# A minibinder against an acyltransferase from Parahaliea maris

The surface this binder covers on the *Parahaliea maris* acyltransferase consists mostly of loops, with a few strand residues alongside. It mixes aromatic and aliphatic side chains with small residues, exposed backbone and several positive charges. Structures and effects on binding are all a model's predictions, not measurements.

Target sequence: MYGMNTAKILIWSLARVLPGHPIKTFTGRVRCRIGQKLVKEASPESIFAERLDLRGFDVKLGKLSGLGYDCLVITAGSHIHIGDRVTMGPRCTLVCNTHHFSVQGSEWVDSPSSKPIVIGDECFIATGATILGGVSIGSRSIVAAGAVVTEDVPPNSFVAGVPATVKRTTTPDRHHSNYKNCEENASSG

Starting binder, 93 residues: MISVDRVRVFEDEDGNVYFLVRVRTEDQAGFVFFDEDGNVLEPDAFDELAEEANGDGAVRVSDADEEDIDFMTEEVEAFDEDELDELIEQMYS

This is the structural model for those sequences.
Amino acid sequence: MYGMNTAKILIWSLARVLPGHPIKTFTGRVRCRIGQKLVKEASPESIFAERLDLRGFDVKLGKLSGLGYDCLVITAGSHIHIGDRVTMGPRCTLVCNTHHFSVQGSEWVDSPSSKPIVIGDECFIATGATILGGVSIGSRSIVAAGAVVTEDVPPNSFVAGVPATVKRTTTPDRHHSNYKNCEENASSG
Amino acid sequence: MISVDRVRVFEDEDGNVYFLVRVRTEDQAGFVFFDEDGNVLEPDAFDELAEEANGDGAVRVSDADEEDIDFMTEEVEAFDEDELDELIEQMYS
């Protein structure tokens, strides 16, 4: 027990099960207000979705950003900084710590390590993505569903896979606002 | 108040085109996913597209041009704020 988080853990264990839309319902707004007060810094416009599991409170959460339904957040003595206008889908995992185990004599030795996570503005973190400690995700990037991000992501990138890699971005062959019949509706004008 | 902040264009292996649109209402901001015809797609559809990208990366992503932005702006502005708020909420649920 590292001292002052015990009260916060208890409070959040109760708040996280308050039901309802974070904005449209009273109980959802109460949940978000409680989350905003418990973390290190949060915009009053930030969203704390139902059943979000906070296991550390050194979190900064920017304007119009949210932590999604059933997400897991573990700071483990490090910190997490999430910028403005970040969308996070359900069941994402942000975990700052790693355990390294070795054997000395007749005992195993746990050597934990914890590094921060930074998510830039306007990122989209899709369903079930995992972000490991030490990762910085550049602004306006998209993390694909189920991806496991183990390395920094440049701005304006789409990453996918386990481990996640930056995917190439290309302009579609046709230049159009129209999407139906692959006809040439010259939108290059 | 409803606004469109950004439109990203996705193209799958079969040449199907999709739009991931960042939108804002008075109360919140988030993403809505559309097919090329402007129909709203469920979050599961984006997850399926991402599964393709997790494979060999055949999915292509780019910023939308002005015509696609204009199209998506028209489609998004056809919703009222309550409807759009519900769509945004699905990405958090």

Each variant is built on the best design so far, called the parent. All mutations are in the binder.

## Val61 to Ile

Applied to the starting design, Val61 to Ile is predicted to disfavor binding. Val61, in the fourth strand, rests against the target's Phe158. Isoleucine is only one carbon larger, but the model cannot place this variant with confidence, so the contacts offer no explanation. The parent stays.

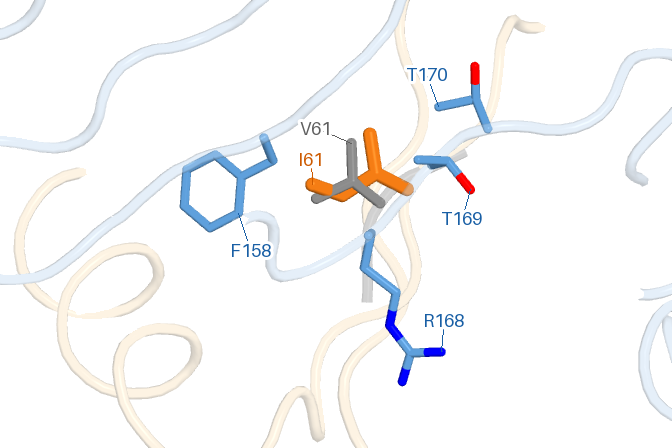
Val61 to Ile near Phe158 and Thr170, with the old side chain gray, the new one orange and target residues blue. Dashes in these pictures mark polar contacts in a single prediction; the discussion ignores those that don't recur across predictions.

## Gln28 to Met and Val61 to Ile

With Gln28 to Met and Val61 to Ile together, predicted affinity improves greatly. Gln28, in a loop, lies on the target's Ile23; methionine keeps that contact and reaches His21. Ile61 meets the target's Phe158 and forms a backbone hydrogen bond with Thr170. Elsewhere, binder Glu86 gains a salt bridge to target Lys24, while binder Glu89 trades its hydrogen bond to target His21 for contact with Pro22.

Since Ile61 alone fares worse, the gain presumably needs Met28, whose flexible, nonpolar chain suits this patch. Whether it also needs Ile61 is unresolved. Both are carried forward.

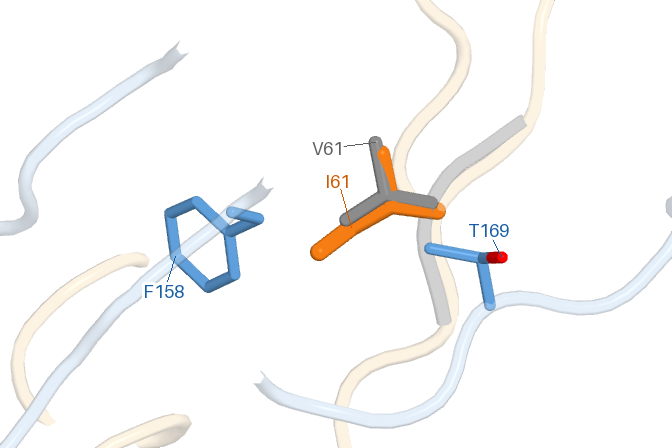
Val61 to Ile beside the target's Phe158 and Thr169.

## Arg8 to Trp

Following Arg8 to Trp, the binder is expected to hold the target much less tightly. Arg8, in the first strand, lies against the target's Ile142 and hydrogen-bonds to the backbone of Arg140. Tryptophan touches both but loses the bond, and a salt bridge from binder Asp68 to target Arg174 also disappears. A rigid ring apparently cannot replace arginine's long reach and polar tip. Arg8 stays.

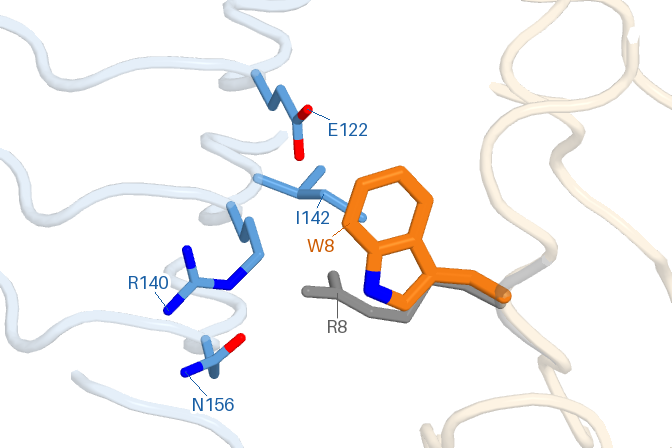
Arg8 to Trp near the target's Arg140, Ile142 and Asn156.

## Leu20 to Tyr and Glu67 to Arg

After Leu20 to Tyr and Glu67 to Arg, modelled binding deteriorates sharply. Leu20, in the second strand, sits against the target's Phe124 and Ile142, while Glu67, in the second helix, only grazes His176, Asn178 and Lys180. The variant has no reliable placement. Tyrosine may crowd the nonpolar patch, or arginine may repel the target's Lys180, but the effects cannot be separated. Neither is kept.

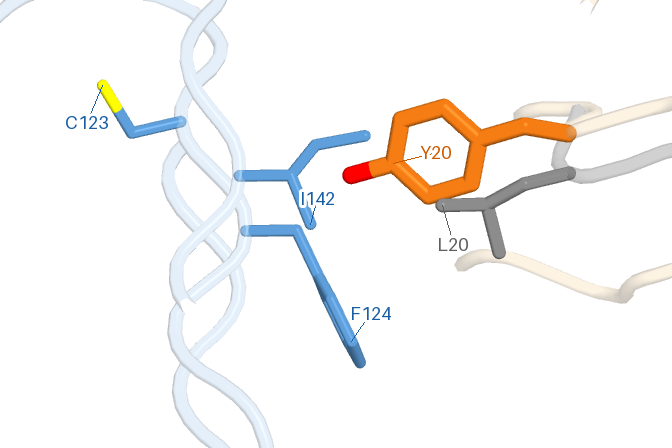
Leu20 to Tyr beside the target's Phe124 and Ile142.

## Glu11 to Leu and Phe19 to Trp

Glu11 to Leu with Phe19 to Trp appears, in the model, to compromise binding severely. Glu11 has no persistent target contact, and Phe19 only brushes the target's Arg174 and His176. Trp19 now leans on target Tyr179, which Leu11 skims, but the salt bridge from binder Asp68 to target Arg174 is lost. Added nonpolar bulk on these strands may disturb the neighboring charge pair, though neither mutation can be singled out. Both are dropped.

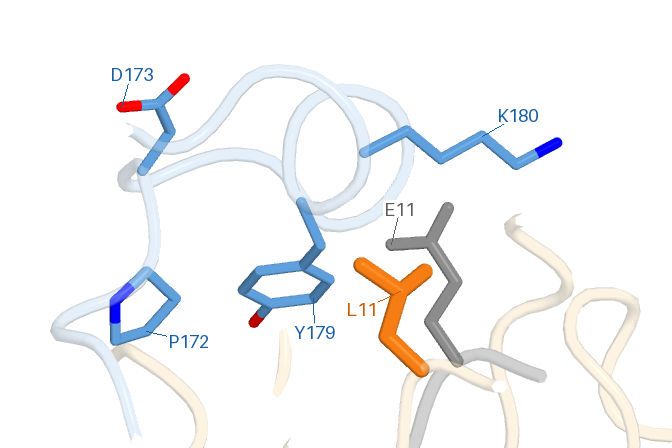
Glu11 to Leu near the target's Tyr179 and Lys180.

## Glu51 to Arg

The Glu51 to Arg variant's predicted affinity increases. Glu51, in the first helix, only skims the target's Ala145, and arginine makes no lasting contact, so direct interactions do not explain the gain. The charge reversal might act on the binder's own helix or on longer-range electrostatics. Arg51 joins the parent.

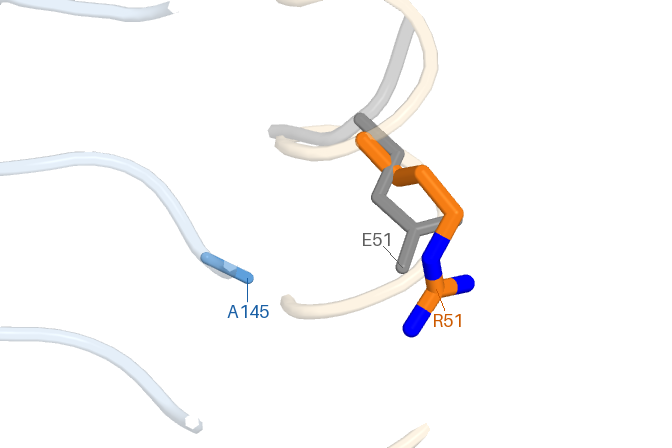
Glu51 to Arg near the target's Ala145.

## Met28 to Gln and Ile61 to Val

Applied to the parent, Met28 to Gln and Ile61 to Val are predicted to disfavor binding strongly. These restore the starting residues. Val61 still meets the target's Phe158, but Gln28 touches only Ile23, giving up His21. Binder Asp82 and Glu86 also lose their hydrogen bond and salt bridge to target Lys24. This mirrors the earlier gain and suggests that the pair helps seat the binder's third helix. Met28 and Ile61 remain.

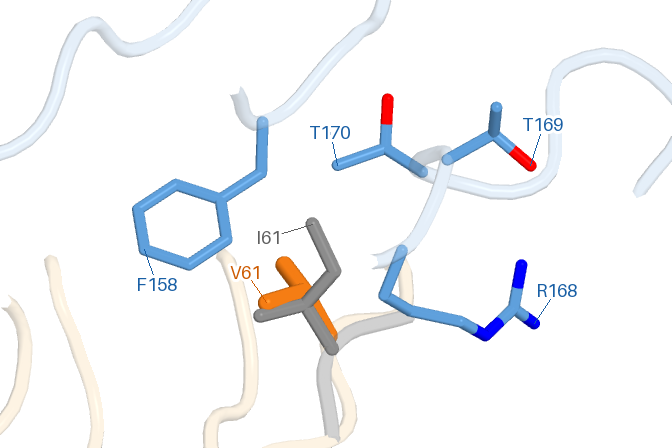
Ile61 to Val near the target's Phe158 and Thr170.

## Ala53 to Met and Ile61 to Gly

With Ala53 to Met and Ile61 to Gly, computed affinity is greatly diminished. Ala53, in the first helix, and Ile61 both rest on the target's Phe158; the variant has no dependable docked arrangement. Methionine may overfill its space, while glycine removes a side chain and tends to loosen strands. Either could be responsible, and neither is kept.

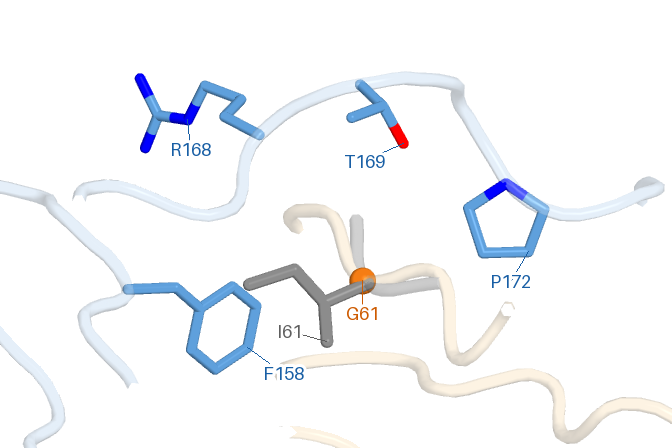
Ile61 to Gly near the target's Phe158 and Arg168.

## Tyr92 to Ser

Following Tyr92 to Ser, the binder is expected to bind far less tightly. Tyr92, in the third helix, nestles among the target's Ile47, Gly66, Gly68, Tyr69, Thr87 and Met88. It hydrogen-bonds to the Gly66 backbone, and its own backbone pairs with that of Tyr69. Serine only grazes the site, and the salt bridge from binder Glu86 to target Lys24 also goes. The glycines probably leave room for a large ring that serine cannot fill. Tyr92 stays.

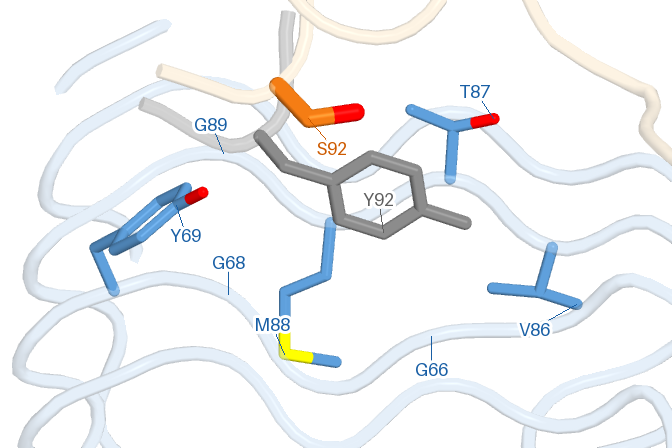
Tyr92 to Ser among the target's Gly66, Gly68, Tyr69, Thr87 and Met88.

## Ala50 to Ser

After Ala50 to Ser, modelled binding improves greatly. Ala50, in the first helix, touches the target's Ala144. Serine keeps that contact, extends to Ala145 and hydrogen-bonds to its backbone. Binder Phe46 also reaches target Ala126, although binder Asn54 slips off Ala160. A small hydroxyl plausibly suits this close approach because it engages exposed backbone with little added bulk. Ser50 is carried forward.

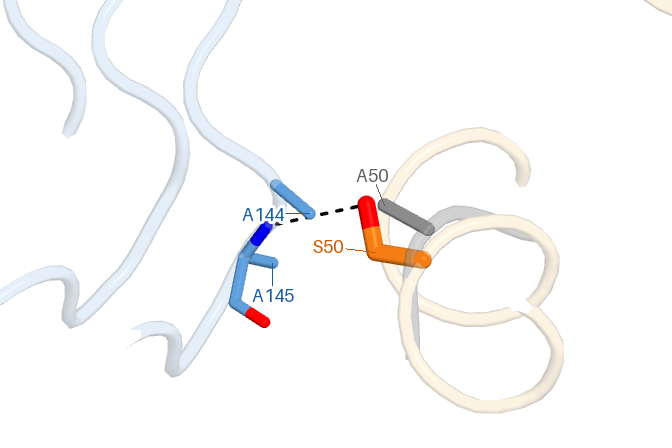
Ala50 to Ser against the target's Ala144 and Ala145.

## Asp5 to Asn and Phe10 to Glu

Asp5 to Asn with Phe10 to Glu appears, in the model, to compromise binding badly. In the first strand, Asp5 has no stable contact, whereas Phe10 covers the target's Ile142 and Phe158. The binder shifts: Asn5 skims target Ile142 and Thr170, Glu10 grazes Arg168, and binder Arg6 and Arg8 lose their respective holds on Asn156 and Ile142. Putting a charge where a ring covered nonpolar surface is the likelier cause, though it is not tested alone. The parent stays.

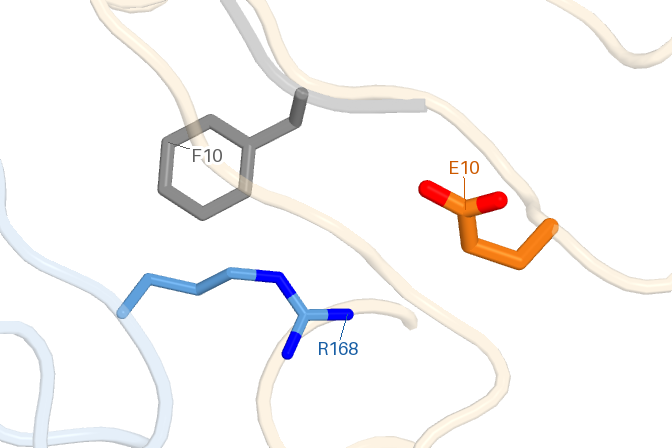
Phe10 to Glu near the target's Arg168, with the old binder laid onto the new pose.

## Arg60 to Glu and Glu89 to Val

With Arg60 to Glu and Glu89 to Val, predicted affinity is roughly maintained. Arg60, in the fourth strand, brushes the target's Arg168, whereas Glu60 rests on Thr170. In the third helix, Val89 keeps glutamate's contacts with target His21 and Pro22 but loses Tyr69, including a hydrogen bond. That bond may be dispensable, or the mutations may offset each other. The parent is retained.

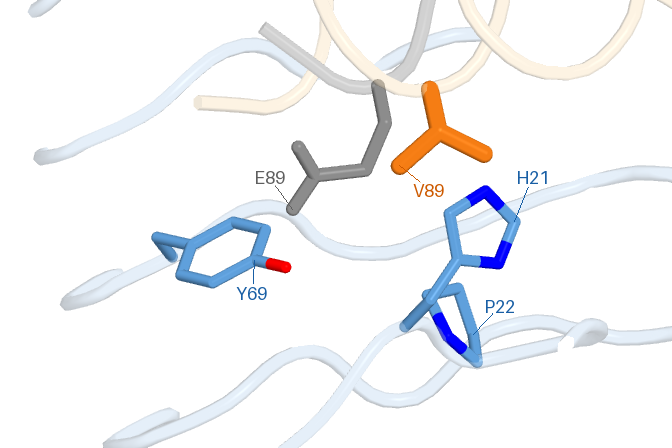
Glu89 to Val beside the target's His21, Pro22 and Tyr69.

## Arg6 to Pro

Applied to the parent, Arg6 to Pro is predicted to disfavor binding. Arg6 lies along the target's Arg140, despite their like charges, and hydrogen-bonds to Asn156. Proline does neither. Binder Arg8 moves its backbone-directed bond from target Arg140 to Asn156, and binder Phe10 and Phe46 leave Ile142. Proline lacks a backbone NH and may distort the first strand. Arg6 stays.

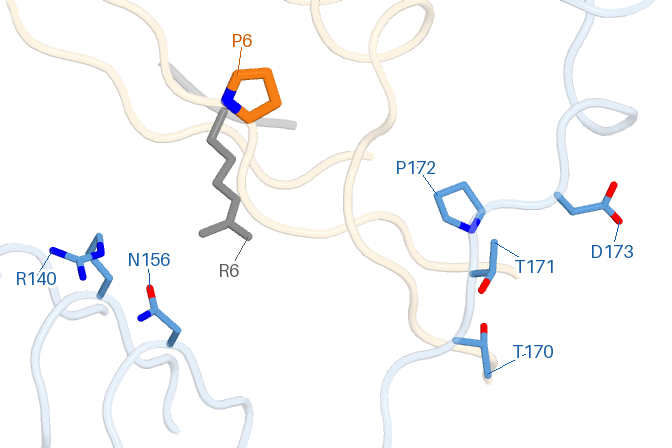
Arg6 to Pro near the target's Arg140 and Asn156.

## Val7 to Ser

With Val7 to Ser, computed affinity is diminished. Neither residue keeps contact with the target, so the effect is presumably indirect. Binder Arg6 loses its bond to target Asn156, and binder Phe10 and Phe46 again leave Ile142, despite new contacts elsewhere. Valine favors strands and may keep its neighbors aligned. It is retained.

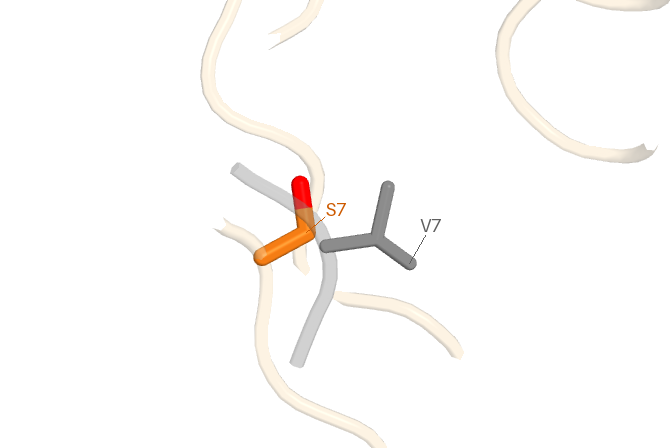
Val7 to Ser, with the old binder laid onto the new pose and no target residue close enough to draw.

## Leu20 to Ile

Following Leu20 to Ile, the binder is expected to bind much less tightly. Leucine spans the target's Phe124 and Ile142, while isoleucine reaches only Ile142. Binder Phe33 gains contact with Phe124, but binder Phe10 and Phe46 lose Ile142. Isoleucine branches closer to the backbone, so shape seems to matter here, consistent with the poor showing of the Tyr20 variant. Leu20 stays.

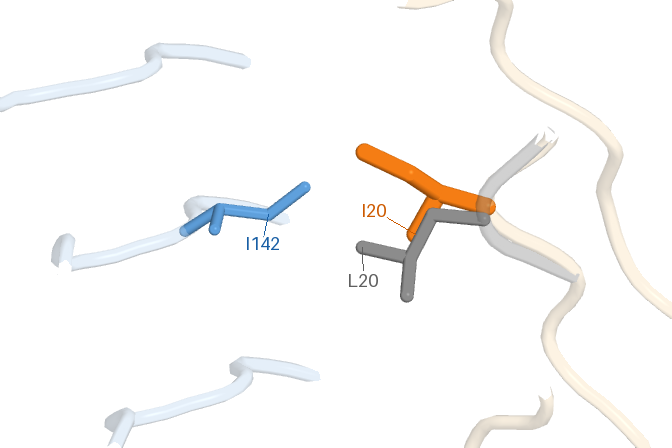
Leu20 to Ile beside the target's Ile142, with the old binder laid onto the new pose.

## The resulting design

The best design combines Gln28 to Met, Ala50 to Ser, Glu51 to Arg and Val61 to Ile. It is predicted to bind far better than the start, with a confidently modelled interface.

Final binder: MISVDRVRVFEDEDGNVYFLVRVRTEDMAGFVFFDEDGNVLEPDAFDELSREANGDGAVRISDADEEDIDFMTEEVEAFDEDELDELIEQMYS

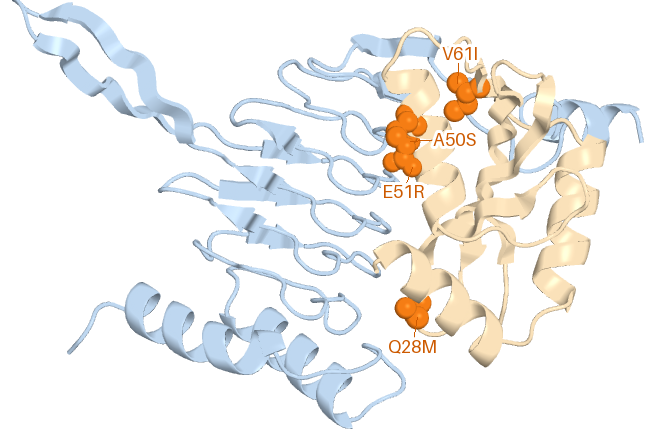
The final complex, with the target pale blue, the binder pale orange and side chains that differ from the start as orange spheres.

## What this target wants from a binder

The predictions favor nonpolar cover for the target's Phe124, Ile142 and Phe158, supplied by binder residues including Phe10, Leu20, Phe31, Phe46 and Ile61. They favor a large aromatic at binder position 92, beside target Gly66 and Tyr69, and methionine at 28, against target His21 and Ile23, at least when paired with Ile61.

The favored polar groups are a small hydroxyl at binder position 50, for the target's Ala145 backbone, and arginines at 6 and 8, for Asn156 and the Arg140 backbone. Arginine is also preferred to glutamate at 51, for reasons the contacts do not reveal.

The predictions argue against shrinking Tyr92, reshaping Leu20, replacing Arg8 with a bulky ring, or putting proline at 6 or serine at 7. Less certainly, since these come from paired mutations, they discourage charge at binder position 10, glycine at 61 and extra bulk at 19 or 53.